# Substitutions in a minibinder against an actinomycete NAD(P)/FAD-dependent oxidoreductase

Target oxidoreductase: MDLLVVGGGPAGLATALHAARAGLDVTVWEQRAGVVDKACGEGLMPGAVAALAALGVHPPGHSLRGIRYVAGPRRVDADFRAGPGRGVRRTTLHALLREAVLAAGVRVDQRTARHVKQDRDGVVVDGTRAGHLVAADGLHSPIRRALGLNRPRRSPLRHGLRRHYTLAPWSDHVEVHWAREAEAYVTPVADDLVGVAVLTTARRSFDDHLAAFPELRERLAGAGLAGPVRGAGPLRQVASARTAGRVLLVGDAAGYVDALTGEGIALALAQAPAAVRAIISGDPAAYEGEWRRLTRRYRWLTHALLGATRKPPARAALLPVAQRLPWLFSATVAMLARPADERATARHLDSPQREWHRKAP

Starting minibinder: SDEAVLAFLAVIIVDSNDREAERALRRLARYPEMRRVLRRLGRRAGNDPEDRRFLRSEGFSDEEIDRVYRLLREFR

A model of the two together, with the target as the first chain:
């Protein structure tokens, strides 16, 4: 095979779809059976919606007008300027991406990757040979670690917890509720379903975290629970490189700052075609520069916000400053709403297919 | 820090045309603390090889960096 993709989440499935459309013989390995769920924010920014549409993927969900910051009585809205985002359950997104990948003739095998070796001519994963390997194996990427690419973290260890509630959404915004030691993200994902994600350094149960958000907790009181609490963390992950020979890291495996700006899916959707282009060019190392270019907006806006909200006095000032400077909040949301790689989103479906996979006699 | 502000400004400038970027910088310069940082960065623009090395490591091309410097020099 030309490409093995390890990890059947959105990053891996998007990579496999781009690779198949470019004429590569690709297989996906996913260790979990069925539809995969993960603790994440389920709000897709307009750029992510557009990137999925370029793949022919149109997940149903709840139309999002923008982002609302909430702290006590204070509110600040920033509406998207170029069309709506969409709240989409992770399981819905995964199922549609998987269907698109299978319809493209890609094999998706239930397998675990344990041993990766490579030489000048290819990669061998547990006795299976491929020309290249994309590691889309998640936040704690075993492949990143096995290749010695994992770096120590220096920032505080933040975690995410997510639960769904059966109730009608009360707004068309992703609400970010700011408390002293945590943020709570409220994402409408269906007419009768709301996702609530808590981001924090503190180790408490989901219900204990809701105590910091009494107005939100009261609104959720009496609503049915739709599935278990899902957790993820530590969120901050640093890789020393995104490539090692014929191995490329895509999605959370490549590095992760924080869920605070909610851009993980958008970045994965931009990284996927960049990795495929680097593979096709015969220079997988070129992906490194593309990764830095594609992620710089996210990395620096997220680092700035994390830095600005780390100390209690600065954190308490966030909403008052945002209310006084609404143009800055709106501009920041507008930058995050754009596709991470506008060229790949607009032109990937129109990019020339590579000729190396000509039909065999 | 000044490095974090430089990276943030570089993101804004690169994602905008010159007119939009100048407008954003002038709005930020209305605030005394930001104006002081802009002046420091303007004086350093093109004169500090560590700034260029940093921006390269964050994914900015030399052409993009030269444009960032040109706009920041307005605040010397």
């Amino acid at each position: 095979m030309d490409l093995l993709v390890v990890g059947g989440g959105p990053a891996g499935l998007a990579t496999a779809l781009h690779a198949a459309r470019a004429g590569l013989d690709v297989t996906v390995w996913e260790q979990r059976a069925g539809v995969v769920d993960k603790a994440c924010g389920e709000g897709l920014m307009p750029g992510a919606v557009a990137a999925l549409a370029a793949l022919g993927v149109h997940p149903p969900g709840h139309s999002l007008r923008g982002i609302r910051y909430v702290a006590g009585p204070r509110r600040v809205d920033a509406d998207f300027r170029a069309g709506p985002g969409r709240g989409v359950r992770r399981t819905t997104l995964h199922a549609l991406l998987r269907e698109a990948v299978l319809a493209a003739g890609v094999r998706v095998d239930q397998r675990t990757a344990r041993h990766v070796k490579q030489d000048r001519d290819g990669v061998v994963v547990d006795g299976t040979r491929a020309g290249h390997l994309v590691a889309a194996d998640g936040l704690h990427s075993p492949i990143r670690r096995a290749l010695g690419l994992n770096r120590p973290r220096r920032s505080p260890l933040r975690h995410g917890l997510r639960r769904h509630y059966t109730l009608a959404p009360w707004s068309d915004h992703v609400e970010v509720h700011w408390a002293r030691e945590a943020e709570a993200y409220v994402t409408p994902v269906a007419d009768d379903l709301v996702g609530v994600a808590v981001l924090t350094t503190a180790r408490r149960s989901f219900d204990d975290h809701l105590a910091a958000f009494p107005e939100l907790r009261e609104r959720l009181a009496g609503a049915g629970l739709a599935g278990p609490v899902r957790g993820a963390g530590p969120l901050r992950q640093v890789a020393s490189a995104r490539t090692a020979g014929r191995v490329l890291l895509v999605g959370d495996a490549a590095g992760y700052v924080d869920a605070l700006t909610g851009e993980g899916i958008a970045l994965a959707l931009a990284q996927a075609p960049a990795a495929v282009r680097a593979i096709i060019s015969g220079d997988p190392a070129a992906y490194e520069g593309e990764w830095r270019r594609l992620t710089r907006r996210y990395r620096w806006l997220t680092h700035a916000l994390l830095g600005a909200t780390r100390k209690p006095p600065a954190r308490a000032a966030l909403l008052p400053v945002a209310q006084r400077l609404p143009w800055l909040f709106s501009a920041t949301v507008a930058m995050l709403a754009r596709p991470a790689d506008e060229r790949a989103t607009a032109r990937h479906l129109d990019s020339p297919q590579r000729e190396w996979h000509r039909k065999a006699p | 820090s000044d490095e974090a502000v430089l990276a943030f400004l570089a993101v804004i400038i690169v994602d905008s045309n010159d007119r939009e970027a100048e407008r954003a910088l002038r709005r930020l310069a209305r605030y005394p603390e930001m104006r002081r940082v802009l002046r420091r960065l303007g004086r350093r623009a093109g004169n500090d090889p560590e700034d260029r090395r940093f921006l390269r490591s964050e994914g900015f091309s030399d052409e993009e960096i030269d444009r960032v410097y040109r706009l920041l020099r307005e605040f010397r």

All structures here are predictions, and each effect on binding is computed from the modelled interface rather than measured.

## Around target R296 and W300

The starting design is the first reference. A4S+F54Y+F60M changes binder A4, which grazes target W300, F54, which rests against that ring, and F60, which lies along target R296. The variant is predicted to bind much more weakly. No reliable pose emerges, so the cause is unclear, though new hydroxyls may suit the tryptophan face poorly.

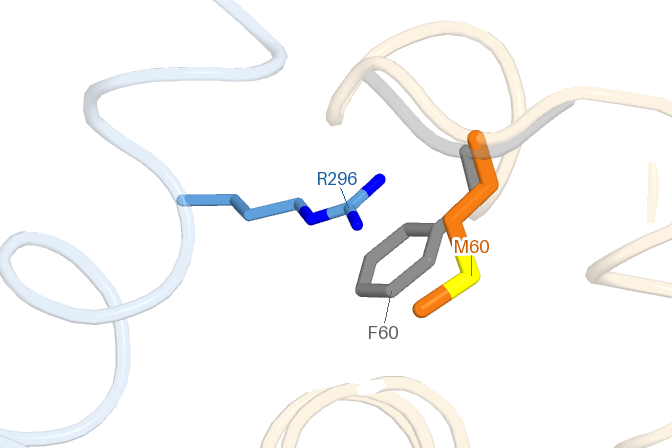
F60M beside target R296, with the variant overlaid on the reference pose (old side chain gray, new orange, target blue). These views use one predicted model apiece and draw its polar contacts as dashes; the description keeps to bonds found in a majority of the models.

V11T+I12V+F60W alters the residues lying against target R297, M335 and R296, respectively. Predicted binding is about unchanged, and the reference stays. All three contacts persist, while T11 also reaches target L301 and W60 reaches target W300. Keeping branched side chains and an aromatic ring seems to preserve the fit.

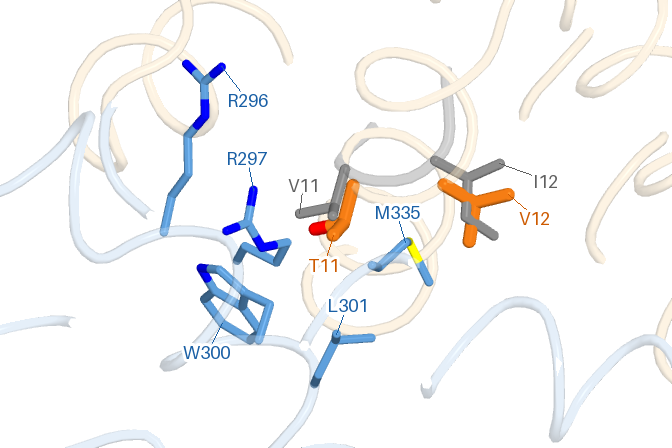
V11T+I12V with target R296, R297, W300, L301 and M335.

A7G+R27A trims A7, which touches target W300, and R27, which leans on target W327. The pair is computed to be neutral and is not kept. G7 makes little contact, but binder V11 now meets target W300, perhaps compensating. A27 still touches target W327, suggesting that the long arginine is dispensable.

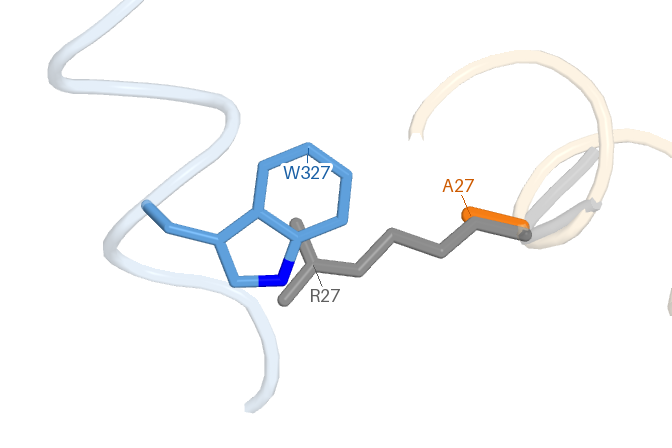
R27A beside target W327, with the old binder overlaid on the new pose.

In E58Q+G59S, the original glutamate forms a salt bridge and a backbone hydrogen bond with target R299, and both touches and hydrogen-bonds to target W300. G59 has a backbone hydrogen bond to target R296. The substitutions are predicted to weaken binding greatly. Q58 still hydrogen-bonds to both partners but loses the salt bridge, while S59 keeps its bond and adds contact with target R292. The missing charge is a likely cause, although the loop may also need glycine's flexibility.

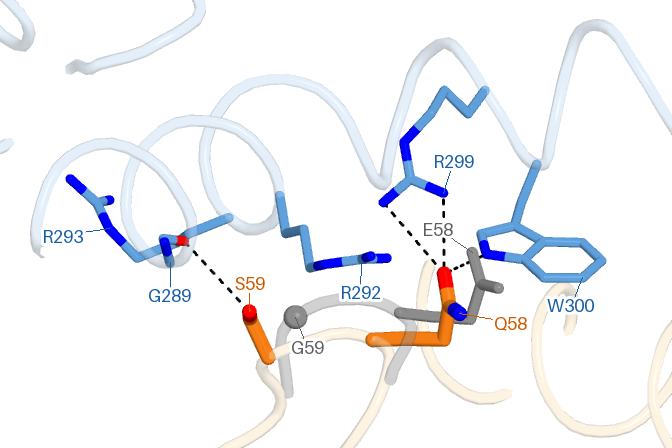
E58Q+G59S among target R292, R293, R299 and W300.

## The target surface from L325 to M335

S16M+Y31F+E74K changes Y31, which sits against target L325, and two residues without steady target contacts. This variant is predicted to bind more tightly and becomes the reference. F31 retains the leucine contact, M16 brushes target A331, and K74 has no steady partner. Greater hydrophobicity may suit this nonpolar patch, but no single substitution can be credited.

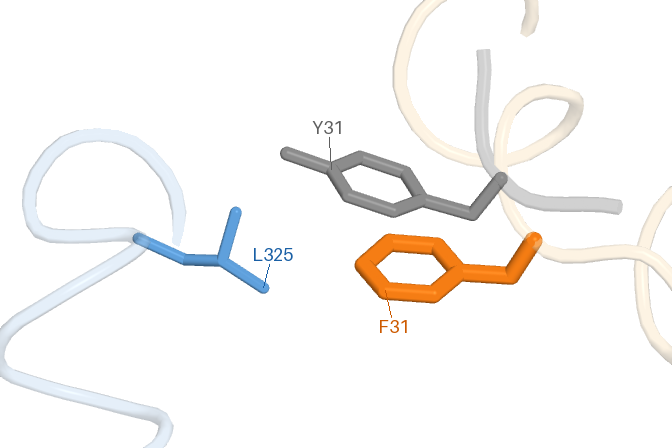
Y31F beside target L325.

I12L+E64A replaces I12, now only skimming target M335, and E64, which forms a salt bridge with target R296. The combination is computed to be strongly unfavorable. L12 finds target L328, but A64 loses the bridge, and binder D15 loses another with target R297. The added nonpolar contacts apparently cannot make up for these charge pairs.

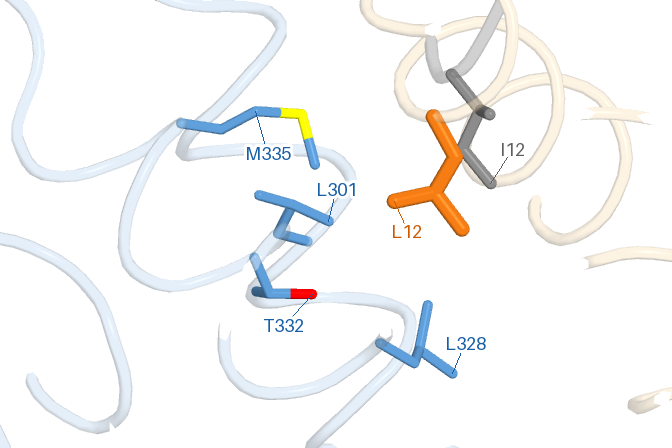
I12L among target L301, L328, T332 and M335.

Before V11I+L28P, V11 rests on target R297 and W300, and L28 on target W327. The variant is predicted to bind more weakly. I11 contacts target R296 and R297, while P28 loses the tryptophan. Proline lacks a backbone NH and may also distort binder helix 2, though the two substitutions are not separated.

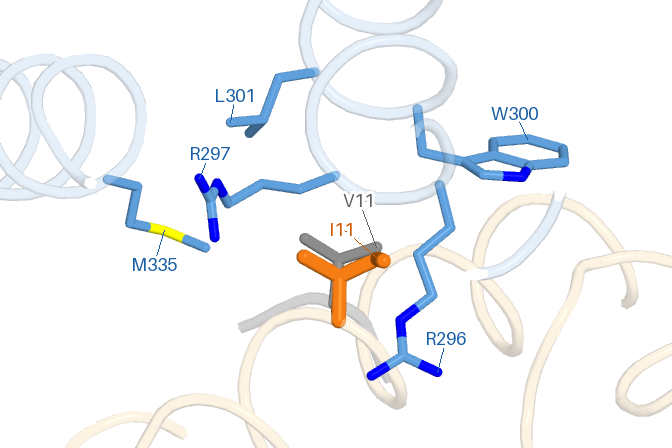
V11I with target R296, R297, W300, L301 and M335.

A4P+R27A changes A4, at the fringe of target W300, and R27, against target W327. It is predicted to strengthen binding, and both substitutions enter the reference. P4 sits against target W300, while A27 only grazes target L325 and W327. Binder M16 settles onto target A331 and M335, and binder E20 gains a salt bridge with target R81, although F31 leaves target L325. Proline is often tolerated in a helix's first turn, so its ring may add contact at little cost, but the gain belongs to the pair.

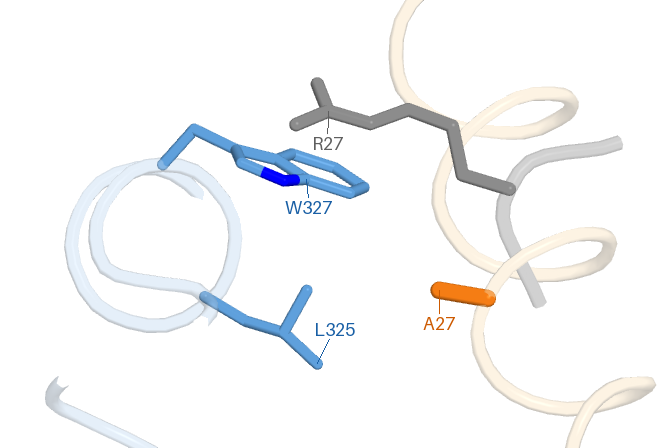
R27A beside target L325 and W327.

## Binder helix 1 and the interface rim

F8D+E64A replaces a ring lying on target L301 and A304, along with the acid paired with target R296. Binding is predicted to weaken sharply, and the binder cannot be placed with confidence. A carboxylate is probably costly to bury on this nonpolar surface, compounding the removal of the salt bridge.

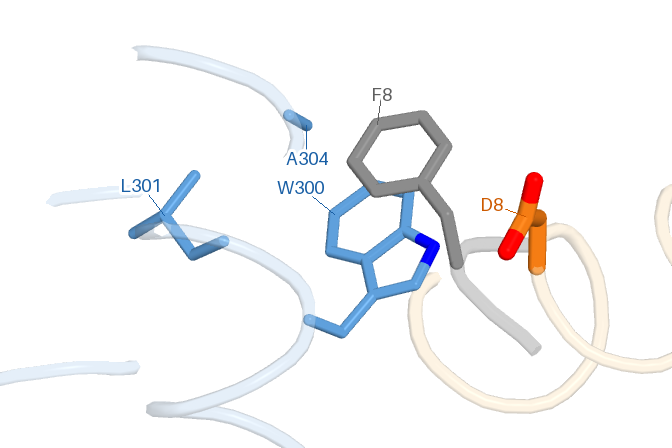
F8D with target W300, L301 and A304.

A7G+N47K removes the methyl group touching target W300 and changes a loop residue with no steady partner. The computed effect is negligible, so neither is carried forward. G7 scarcely reaches the tryptophan, K47 stays unengaged, and binder V11 loses target L301. Again, the methyl appears to contribute little.

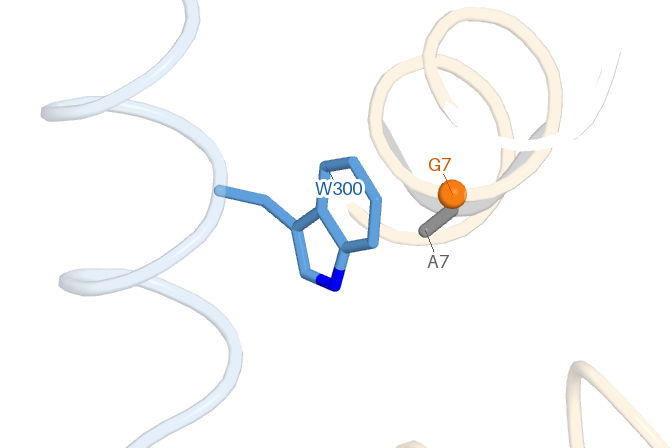
A7G beside target W300.

E20Q+R30Q+S57H involves E20's salt bridge with target R81, R30's faint contact with target L325, and S57's backbone hydrogen bond to target R292. The variant is predicted to bind about as tightly as the reference, which stands. Q20 loses the bridge and Q30 its contact, whereas H57 lies against target R292 and hydrogen-bonds to it. Either this bridge matters little or the new contacts offset its loss.

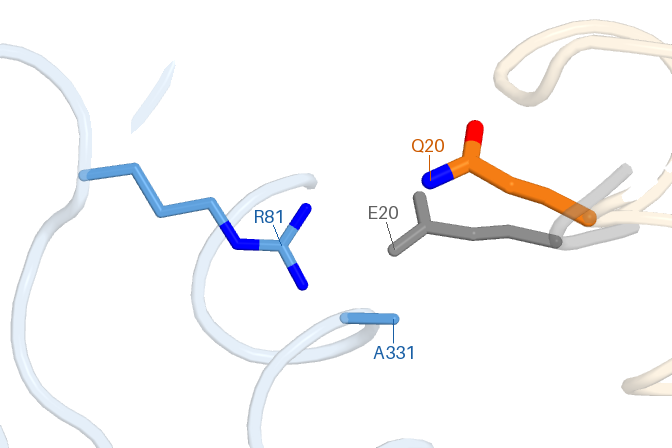
E20Q with target R81 and A331.

I12L+S57H+R76A changes I12, lightly touching target M335, S57, bonded to target R292, and the unengaged terminal R76. It is computed to be neutral and is not adopted. L12 meets target M335 more fully, and H57 rests on target R292 while keeping the backbone bond. Binder M16, however, loses target A331 and M335, so gains and losses may cancel. Tolerance of leucine here points toward E64A as the problem in I12L+E64A.

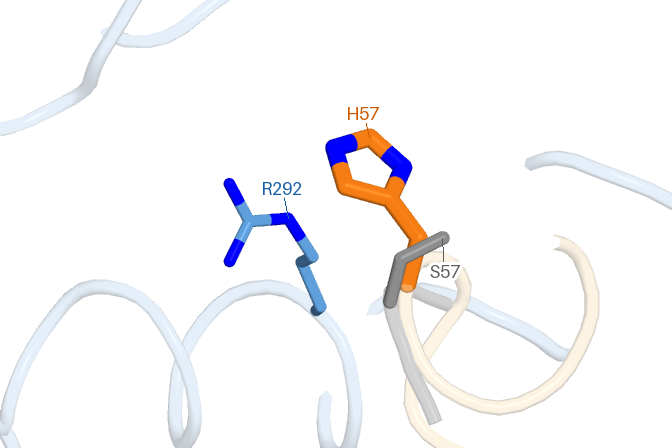
S57H beside target R292.

## The target's arginine-rich helix and its neighbors

In R23K+E64F, the old residues lean on target W327 and pair with target R296, respectively. The variant is predicted to bind far more weakly. K23 keeps its contact, but F64 finds no steady partner and the pose shifts, bringing binder D15 near the like-charged target E342. The lost salt bridge may help hold the binder in position.

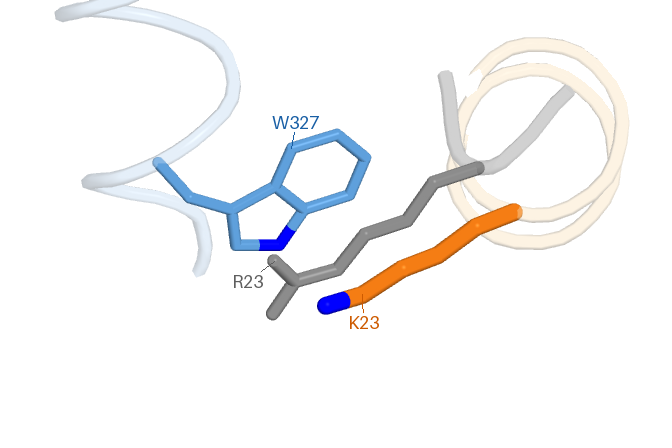
R23K beside target W327.

V11I+I12S+E64D changes V11, nestled among target R296, R297, W300 and L301, along with I12 near target M335 and E64, the partner of target R296. The result is computed to be highly unfavorable. I11 loses the leucine contact, S12 remains marginal, and D64 forms no bridge. Aspartate keeps the charge but seems too short, although the other substitutions and binder M16's lost contacts may contribute.

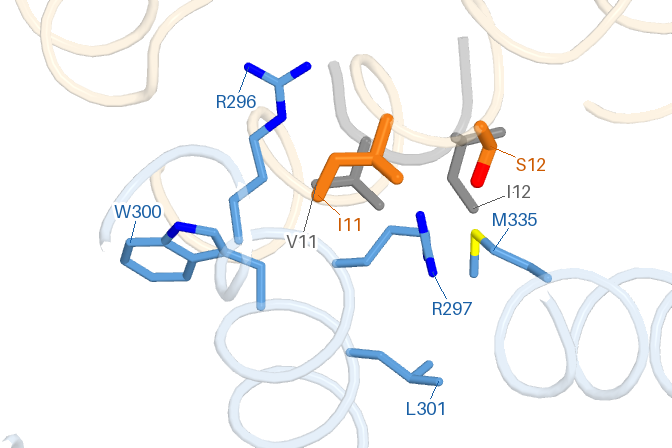
V11I+I12S with target R296, R297, W300, L301 and M335.

V11P+E20D+F60Q alters the same enclosed valine, the acid paired with target R81, and the ring on target R296. It is predicted to weaken binding severely. With no dependable pose, contacts offer no explanation, but a proline well inside helix 1 could disrupt the binding face.

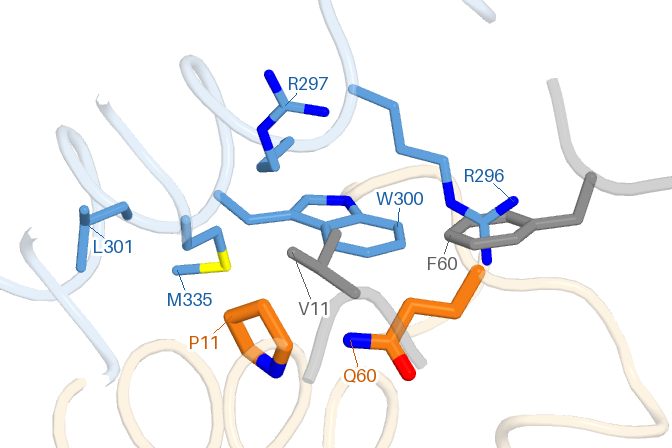
V11P+F60Q with target R296, R297, W300, L301 and M335.

R23H+E58L replaces R23, on target W327, and E58, which engages target R299 and W300. This variant is predicted to bind much more weakly, and its placement is uncertain. Leucine can supply neither the salt bridge nor the side-chain hydrogen bond. Together with E58Q+G59S, this suggests that position 58 needs its carboxylate.

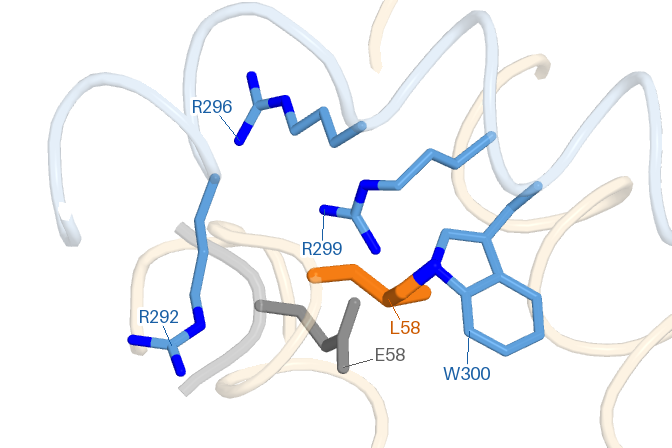
E58L among target R292, R296, R299 and W300.

A7W+E20D enlarges the alanine against target W300 and shortens the acid paired with target R81. The pair is computed to be very unfavorable. W7 contacts target R299 and W300 and hydrogen-bonds to the backbone of target R296, but binder F8 loses target L301 and A304, and V11 also loses that leucine. D20 no longer forms the salt bridge. The bulky indole probably displaces helix 1 from its nonpolar seat.

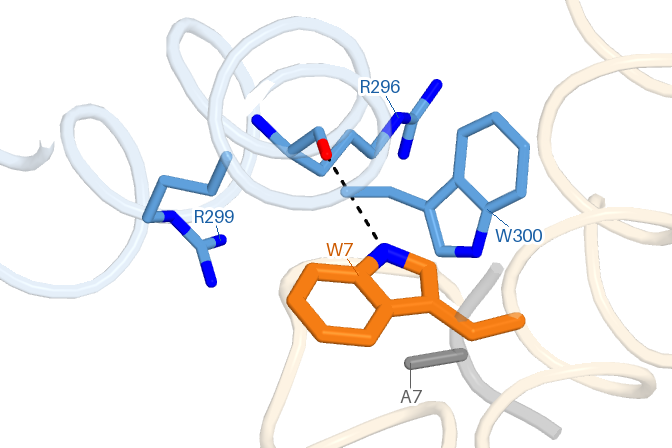
A7W with target R296, R299 and W300.

## The whole interface

The best design carries A4P+S16M+R27A+Y31F+E74K and is predicted to bind far more tightly than the start, with a confidently modelled interface.

Final sequence: SDEPVLAFLAVIIVDMNDREAERALRALARFPEMRRVLRRLGRRAGNDPEDRRFLRSEGFSDEEIDRVYRLLRKFR

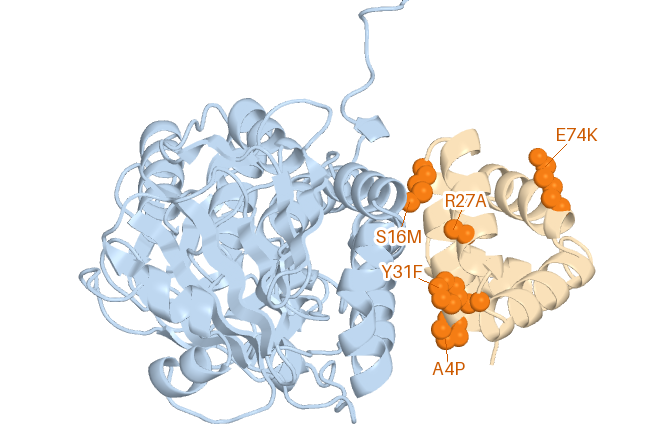
The final complex, with the target pale blue, the binder pale orange and the substituted side chains as orange spheres.

The predictions favor a binder that meets the target's arginine-rich helix with both charge and nonpolar surface. Glutamates at binder positions 58 and 64 pair with target R299 and R296, supported by G59 and an aromatic residue at 60. On helix 1, they favor P4, a small residue at 7, hydrophobic F8 and a compact branched residue at 11, together covering target W300 and L301. Nonpolar M16, A27 and F31 suit the neighboring patch, though each arrives with other substitutions.

The changes to avoid, judging from these combined variants, are neutralizing either key glutamate, shortening E64, adding bulk at 7 or charge at 8, and placing proline at 11 or 28.